# Designing a helical minibinder against a bacterial DUF5615 protein

The target, a bacterial DUF5615 domain-containing protein: MTFLVDYNLDGYALVFLGVLAKNGWLELITVRFVTFREAGLSMDSNDRVVWGYAQANQMMILTANRNMKGEDSLEQVIREENTADGFPVVTIGDLDRLDEFDYRERCVERLIEIILDIENYMGVGRLFIP

The starting binder, 89 residues long: DPTLSREERRAQRRARGQGGGGIDSIIEAILEILIKIVKEILKALVKAIQSTSSSKDLKMYQKEFKIFAKILLSLFRMLDDVDNRLDAQ

Folding the sequences together gives this model.
């Protein structure tokens, strides 16, 4: 499973990989984090472009708690374009707490749980973690 | 300190002379052994999934993998609970 890491979490891709490696998950499941830079997306890409890229590449978007207002907001894009086969957007509820080890670990455990049960989360649109 | 890992918190307890907290220290050791065992089971299941050509056997191994992966998640949560109790002593 691949996560497209939103720009506001770009530095945390390596942090999440570190947690996964330390706990031994990287030997057991295929998990990848792709940054906007790696995807060829500019940092100012609108949410419709980001959503379209993620769905076309079978990725879940991993993002922080974002403002959900506006015509091209991620919430509006999900409302308009999500289907029963849509990959969910995973939102971290409190970005400031990612410096806490227990909070990071609970977020990563939730990501693993979502991956293991992905068939139950297809089409739901958006999830909040931990 | 919420930025410390389990290993770091354990090291701080030992540096303060607070090692060996009775039954919780024994539980911690048992959980670490169980985590190692479950990880080996999961590694074997990964290999079985990669090597099987039968769709029936593949479904069986994937189901077993999910079960043991959820057990591993539970063991990590239990270890965190034990570490929190040891930190409170």
């Amino acid at each position: 499973m691949t996560f497209l890491v939103d720009y506001n979490l770009d530095g945390y891709a390596l942090v999440f990989l570190g947690v996964l490696a330390k706990n031994g998950w990287l030997e057991l499941i295929t998990v990848r984090f792709v940054t906007f830079r790696e995807a060829g997306l500019s940092m100012d890409s609108n949410d419709r472009v980001v959503w379209g890229y993620a769905q076309a590449n079978q990725m879940m978007i991993l993002t922080a708690n974002r403002n959900m207002k506006g015509e091209d907001s991620l919430e509006q894009v999900i409302r308009e374009e999500n289907t029963a086969d849509g990959f969910p957007v995973v939102t971290i509820g409190d970005l400031d707490r990612l410096d806490e080890f227990d909070y990071r670990e609970r977020c990563v455990e939730r990501l693993i749980e979502i991956i293991l049960d992905i068939e139950n989360y297809m089409g739901v649109g958006r999830l909040f973690i931990p | 300190d919420p930025t410390l890992s389990r290993e770091e918190r354990r090291a701080q307890r030992r540096a303060r002379g607070q090692g060996g907290g009775g039954i919780d220290s024994i539980i911690e050791a048992i959980l670490e052994i169980l985590i190692k065992i479950v990880k080996e089971i999961l590694k074997a299941l990964v290999k079985a999934i990669q090597s099987t050509s039968s769709s029936k056997d593949l479904k069986m191994y994937q189901k077993e993998f999910k079960i043991f992966a959820k057990i591993l998640l539970s063991l990590f949560r239990m270890l965190d609970d034990v570490d929190n109790r040891l930190d409170a002593q």

The site combined a hydrophobic patch (target Trp25, Leu28, Ile29, Ile112 and Leu116) with an acidic border running from Asp102 to Glu119. Binder helices 2 and 3 covered the patch, while the N-terminal loop lay against target Glu100 and Phe101. All structures and outcomes here are model predictions, untested by experiment.

Each step edited the running best, initially the starting binder. Edited positions always belong to the binder.

## Helix 3 and its flanking contacts

Step 1 combined Ser5→Thr and Lys70→Glu, and modeling suggested a large loss of affinity. Ser5 had rested on target Phe101, and Lys70 had formed a salt bridge with target Asp117. The variant could not be placed reliably. Repulsion between Glu70 and Asp117 was a plausible cause, though the edits were not tested separately.

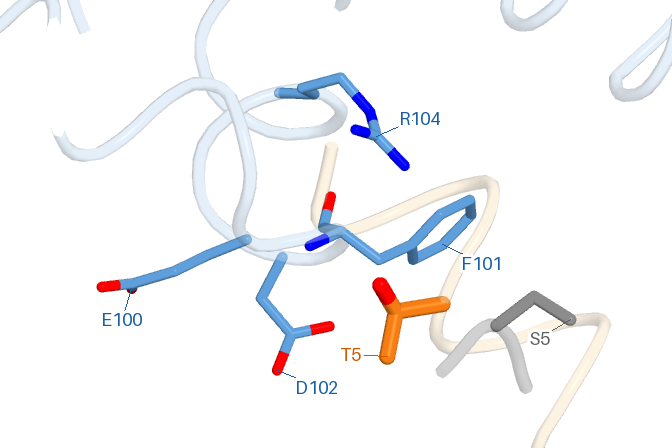
Ser5→Thr, overlaid on the earlier pose near target Phe101, with the old side chain gray, the new one orange and target residues blue. In every panel, a dashed line is a polar contact in that particular model; the text follows the consensus of the predictions, so the two can differ.

In step 2, predicted binding after Phe65→Ile and Arg77→Lys was far worse than that of the running best. Phe65 had covered target Leu28 and Ile29, whereas isoleucine only grazed Leu28. Arg77 had bridged target Glu109 and Glu113, but lysine, with its more compact charged group, held only Glu113. Either loss could have mattered.

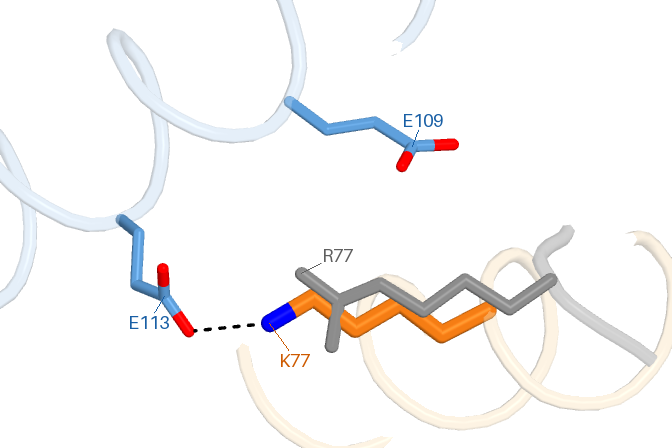
Arg77→Lys beside target Glu109 and Glu113.

With Phe65→Met and Phe76→Tyr in place, the step 3 binder was predicted to underperform the running best by a wide margin. Met65 kept target Leu28 but missed Ile29. Tyr76 preserved the packing against target Asn23 and Trp25 and added a hydrogen bond to the Asn23 backbone, while binder Lys39 lost its own bond to that backbone.

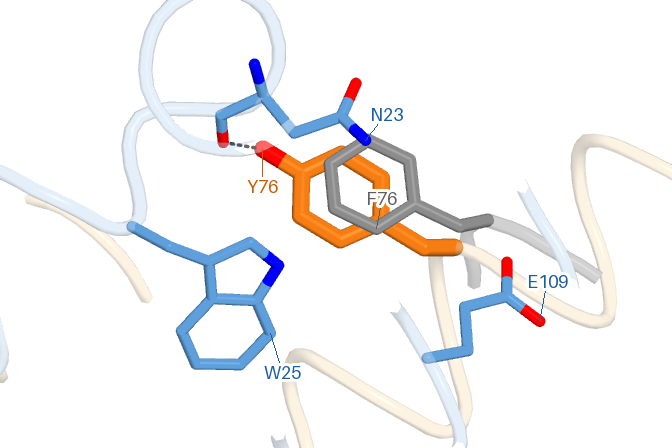
Phe76→Tyr among target Asn23, Trp25 and Glu109.

Step 4 paired Lys39→Leu with Phe76→Tyr, and this variant was expected to bind more tightly than the running best. Leu39 gave up the lysine's hydrogen bond and only brushed target Asn23, Gly24 and Leu28. Tyr76 left Trp25, but its hydroxyl again bonded to the Asn23 backbone, perhaps taking over the lysine's role. Both edits were carried forward. Their success together also made Met65 the likelier culprit in step 3.

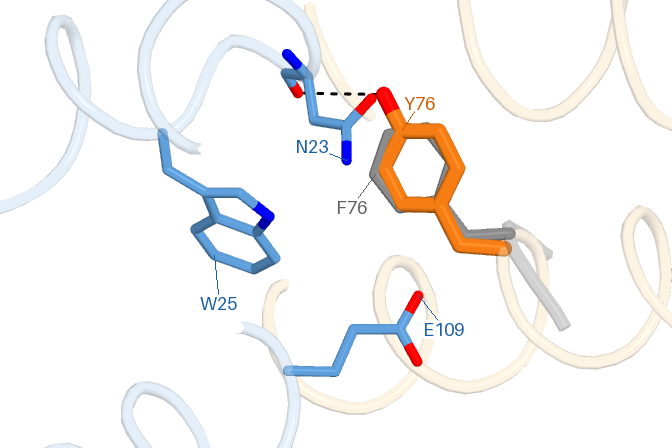
Phe76→Tyr with target Asn23, Trp25 and Glu109.

## The hydrophobic patch and its acidic border

For step 5, modeling suggested that the binder lost affinity upon Val46→Phe and Arg77→Asp. Phe46 lay against target Leu28, as valine had. Asp77, however, replaced a salt bridge to target Glu109 with two neighboring negative charges, which offered the simpler explanation.

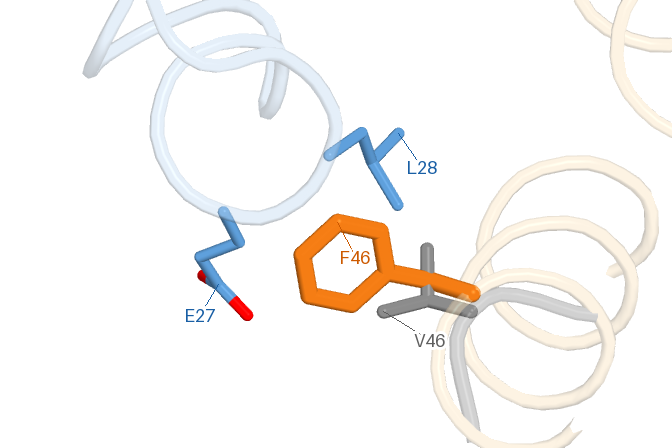
Val46→Phe beside target Glu27 and Leu28.

Computed binding after Pro2→His and Phe65→Tyr, in step 6, was much worse than that of the running best. His2 kept the proline's contacts with target Glu100 and Phe101. Tyr65 stayed on target Leu28 and hydrogen-bonded to its backbone, but lost Ile29, as Ile65 and Met65 had. The new polar bond may have been a poor trade for hydrophobic packing.

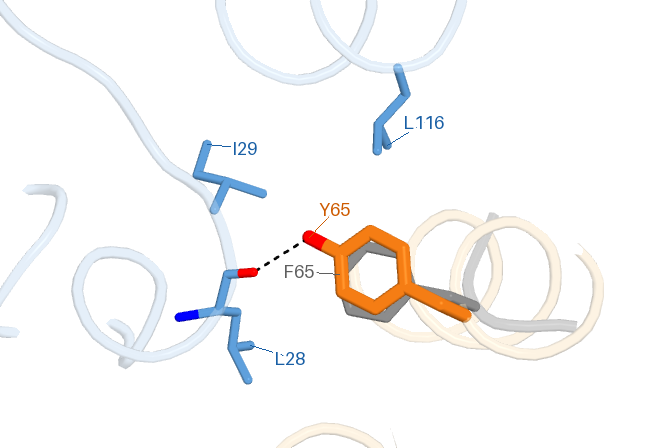
Phe65→Tyr among target Leu28, Ile29 and Leu116.

With Glu7→Arg and Leu73→Phe, the step 7 binder was predicted to fall far short of the running best. Arg7 abandoned the salt bridge to target Lys22. Phe73 retained target Trp25, Glu109 and Ile112 but lost Glu113. Nearby, binder Ala69 left target Leu116 and Lys70 left Asp117, suggesting that the bulky ring shifted helix 3.

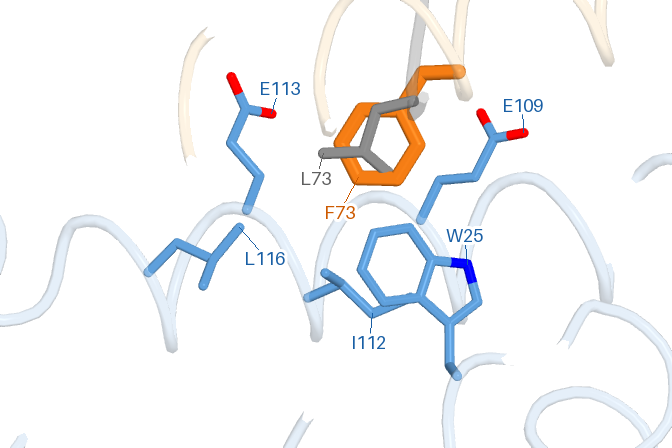
Leu73→Phe among target Trp25, Glu109, Ile112, Glu113 and Leu116.

Step 8 introduced Leu4→Ala and Leu72→Phe, and one would have expected much weaker binding than from the running best. Position 4 made only glancing contact with target Phe101 before and after. Phe72 sat on target Trp25 as leucine had, but binder Tyr76, one turn away, lost both its packing and its hydrogen bond with Asn23. The larger ring may have displaced it.

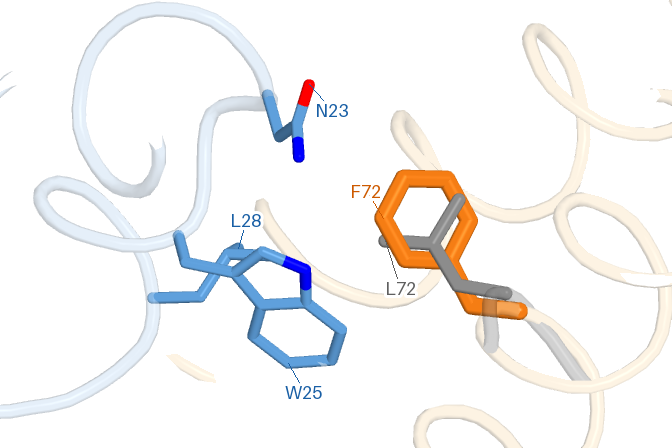
Leu72→Phe near target Asn23, Trp25 and Leu28.

In step 9, modeling suggested that the binder gained affinity upon Leu73→Ile and Asp80→Arg. Ile73 touched the same target residues as leucine. Asp80 had faced the like charges of target Asp102 and Glu105, whereas Arg80 lay against Asp102 and formed salt bridges with Glu105 and Glu109. Binder Phe65 also reached target Leu116, Arg77 regained a bridge to Glu113 lost in step 4, and Asn84 hydrogen-bonded to Asp102. Turning repulsion into attraction was the likely benefit, although neither edit was isolated. Both were carried forward.

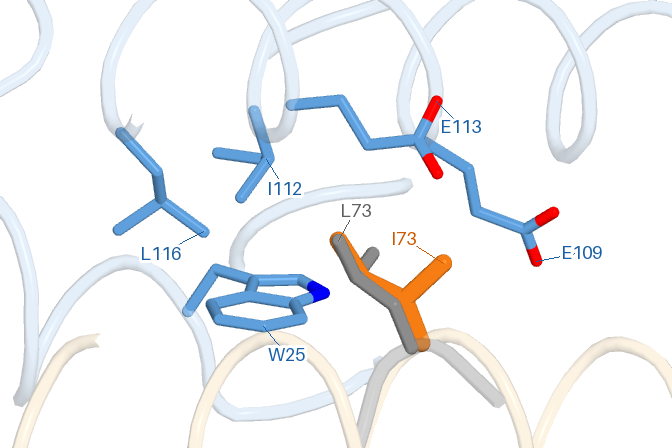
Leu73→Ile among target Trp25, Glu109, Ile112, Glu113 and Leu116.

After Phe65→Asp and Lys70→Val in step 10, predicted binding was far worse than that of the running best, and no dependable pose emerged. The edits put a carboxylate where a ring had covered target Leu28, Ile29 and Leu116, and removed the charge that paired with target Asp117. Burying an unpaired charge is usually costly, so both changes were suspect.

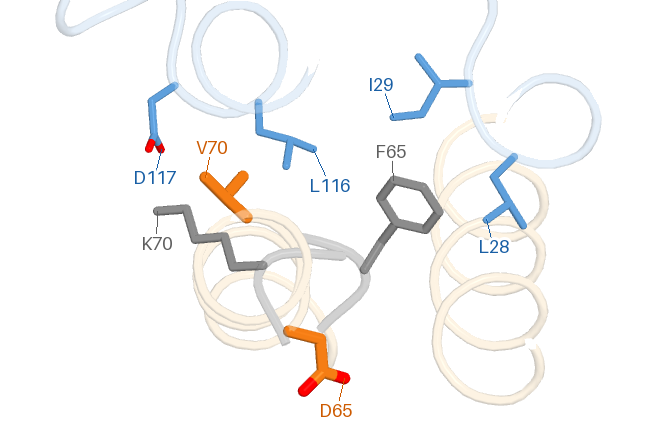
Phe65→Asp and Lys70→Val, overlaid on the earlier pose beside target Leu28, Ile29, Leu116 and Asp117.

## The N-terminal segment and the Leu28 side of the patch

With Glu7→Gln and Val46→Ile, the step 11 binder was predicted to roughly match the running best, which stayed unchanged. Gln7 reduced the salt bridge with target Lys22 to a faint contact, and Ile46 took valine's place on target Leu28. The bridge thus seemed dispensable, as exposed ion pairs often are.

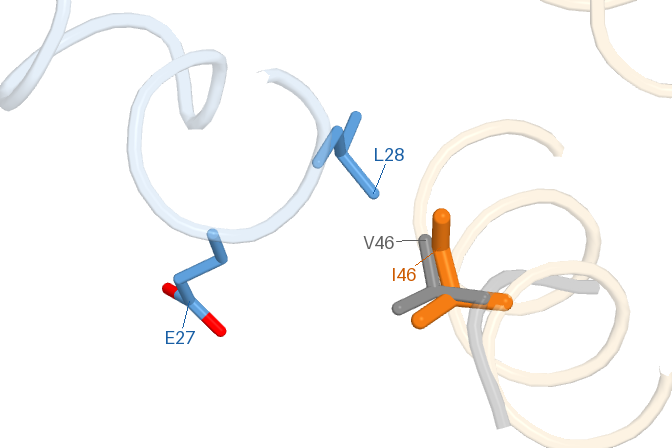
Val46→Ile beside target Glu27 and Leu28.

The step 12 variant, Pro2→Lys with Thr3→Asn, was expected to bind about as tightly as the running best and was not adopted. Lys2 kept the packing on target Glu100 and the backbone-to-backbone hydrogen bond with Phe101, which needs no particular side chain. Thr3 had skimmed target Asp99 and Phe101, while Asn3 hydrogen-bonded to target Arg104 without evident benefit.

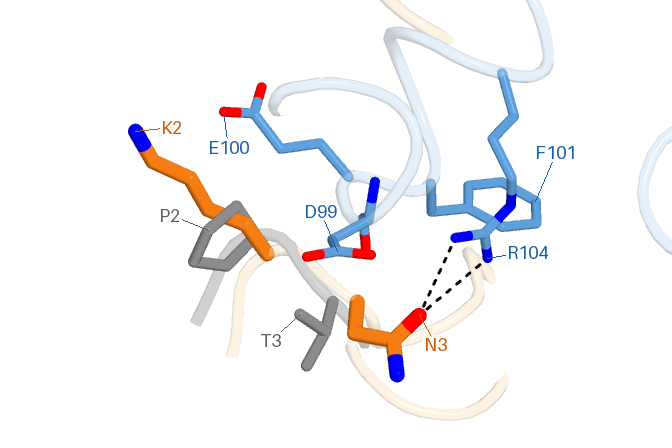
Pro2→Lys and Thr3→Asn near target Asp99, Glu100, Phe101 and Arg104.

For step 13, modeling suggested that the binder roughly retained its affinity upon Glu7→Asp and Val46→Trp, so the running best stood. The shorter Asp7 no longer held target Lys22, and Trp46 only grazed target Glu27 and Leu28, where valine had packed against Leu28. This tolerance at position 46 pointed further toward Asp77 as the problem in step 5.

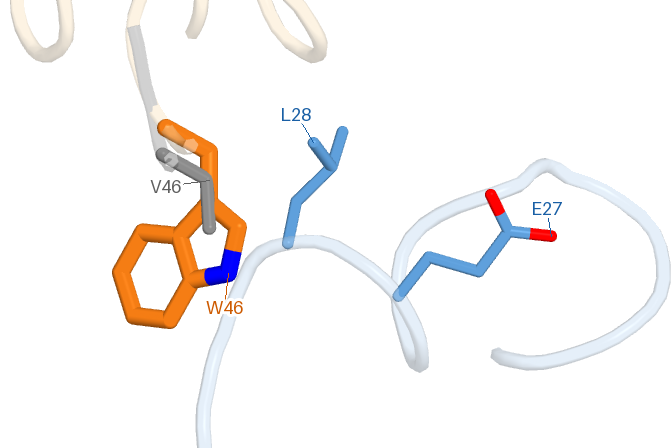
Val46→Trp beside target Glu27 and Leu28.

In step 14, computed binding after Leu39→Val and Leu72→Phe was worse than that of the running best. Val39 lost leucine's light contacts with the target. Phe72 stayed on target Trp25, but binder Tyr76 again lost its bond to the Asn23 backbone, despite finding new ones to the Asn23 side chain and target Glu105. The echo of step 8 implicated Phe72.

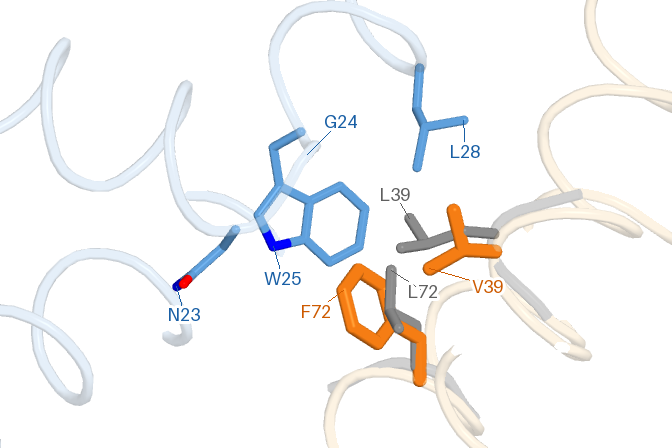
Leu72→Phe and Leu39→Val near target Asn23, Gly24, Trp25 and Leu28.

With Pro2→His and Glu7→Gln, the step 15 binder was predicted to perform on par with the running best and did not replace it. His2 lost the backbone bond to target Phe101 and only skimmed that loop, while Gln7 leaned on target Lys22 without a salt bridge. Since histidine was tolerated here, Tyr65 probably caused the drop in step 6.

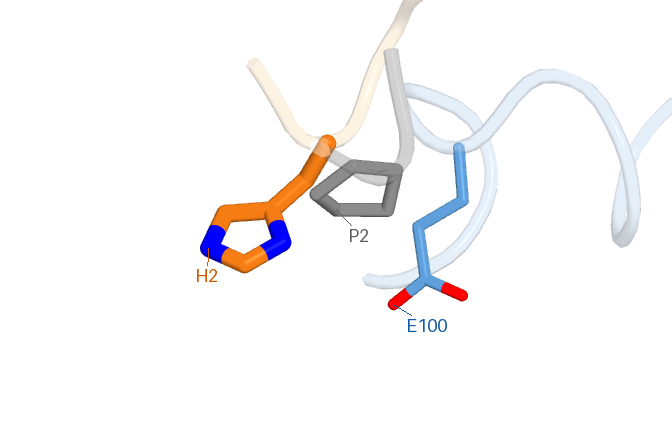
Pro2→His beside target Glu100.

Step 16 combined Pro2→Lys and Ala11→Arg, and one would have expected binding about as tight as that of the running best. Lys2 again preserved the proline's contacts with target Glu100 and Phe101, and neither residue at position 11 engaged the target steadily. The edits were not kept.

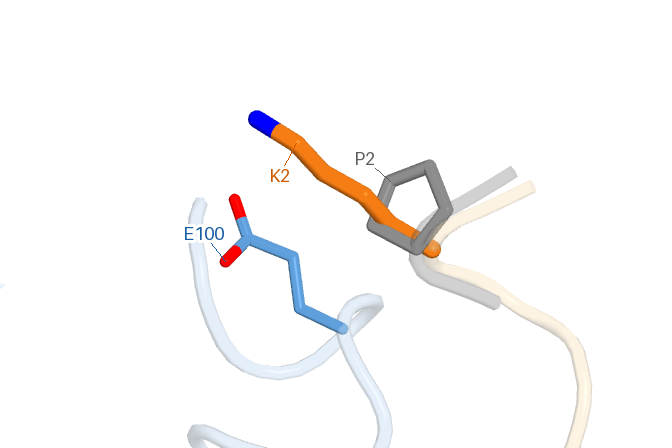
Pro2→Lys beside target Glu100.

## The interface as a whole

The best design came from step 9 and carried Lys39→Leu, Leu73→Ile, Phe76→Tyr and Asp80→Arg. It was predicted to bind far better than the starting binder, with a confidently modeled interface.

Its sequence: DPTLSREERRAQRRARGQGGGGIDSIIEAILEILIKIVLEILKALVKAIQSTSSSKDLKMYQKEFKIFAKILISLYRMLRDVDNRLDAQ

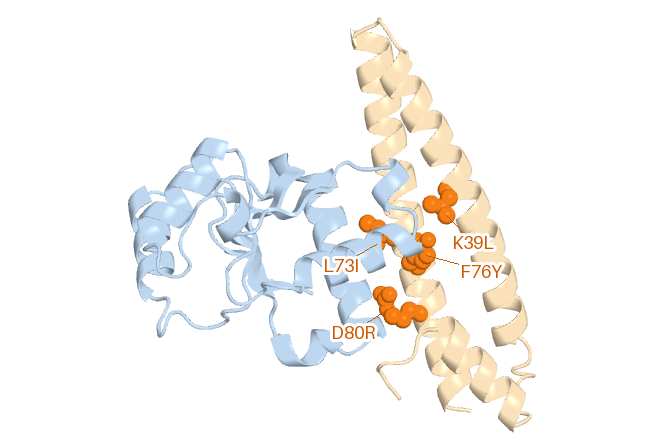
The final complex, with the target pale blue, the binder pale orange and the side chains changed from the start as orange spheres.

The predictions favored a binder anchored by helix 3. Over the hydrophobic patch, they preferred phenylalanine at binder position 65 for target Leu28 and Ile29, and aliphatic side chains at 72 and 73 for Trp25. Tyrosine at 76, bonded to the target Asn23 backbone, was favored in combination with leucine at 39. Along the acidic border, they favored positive charge: binder Lys70 facing Asp117, and Arg77 and Arg80 facing Glu105, Glu109 and Glu113.

Binder positions 2, 3, 7, 11 and 46 accepted substitutions with little predicted change. With the caution that edits always came in pairs, the predictions argued against replacing Phe65, putting phenylalanine at 72 or 73, or presenting acidic side chains to the target's acidic border.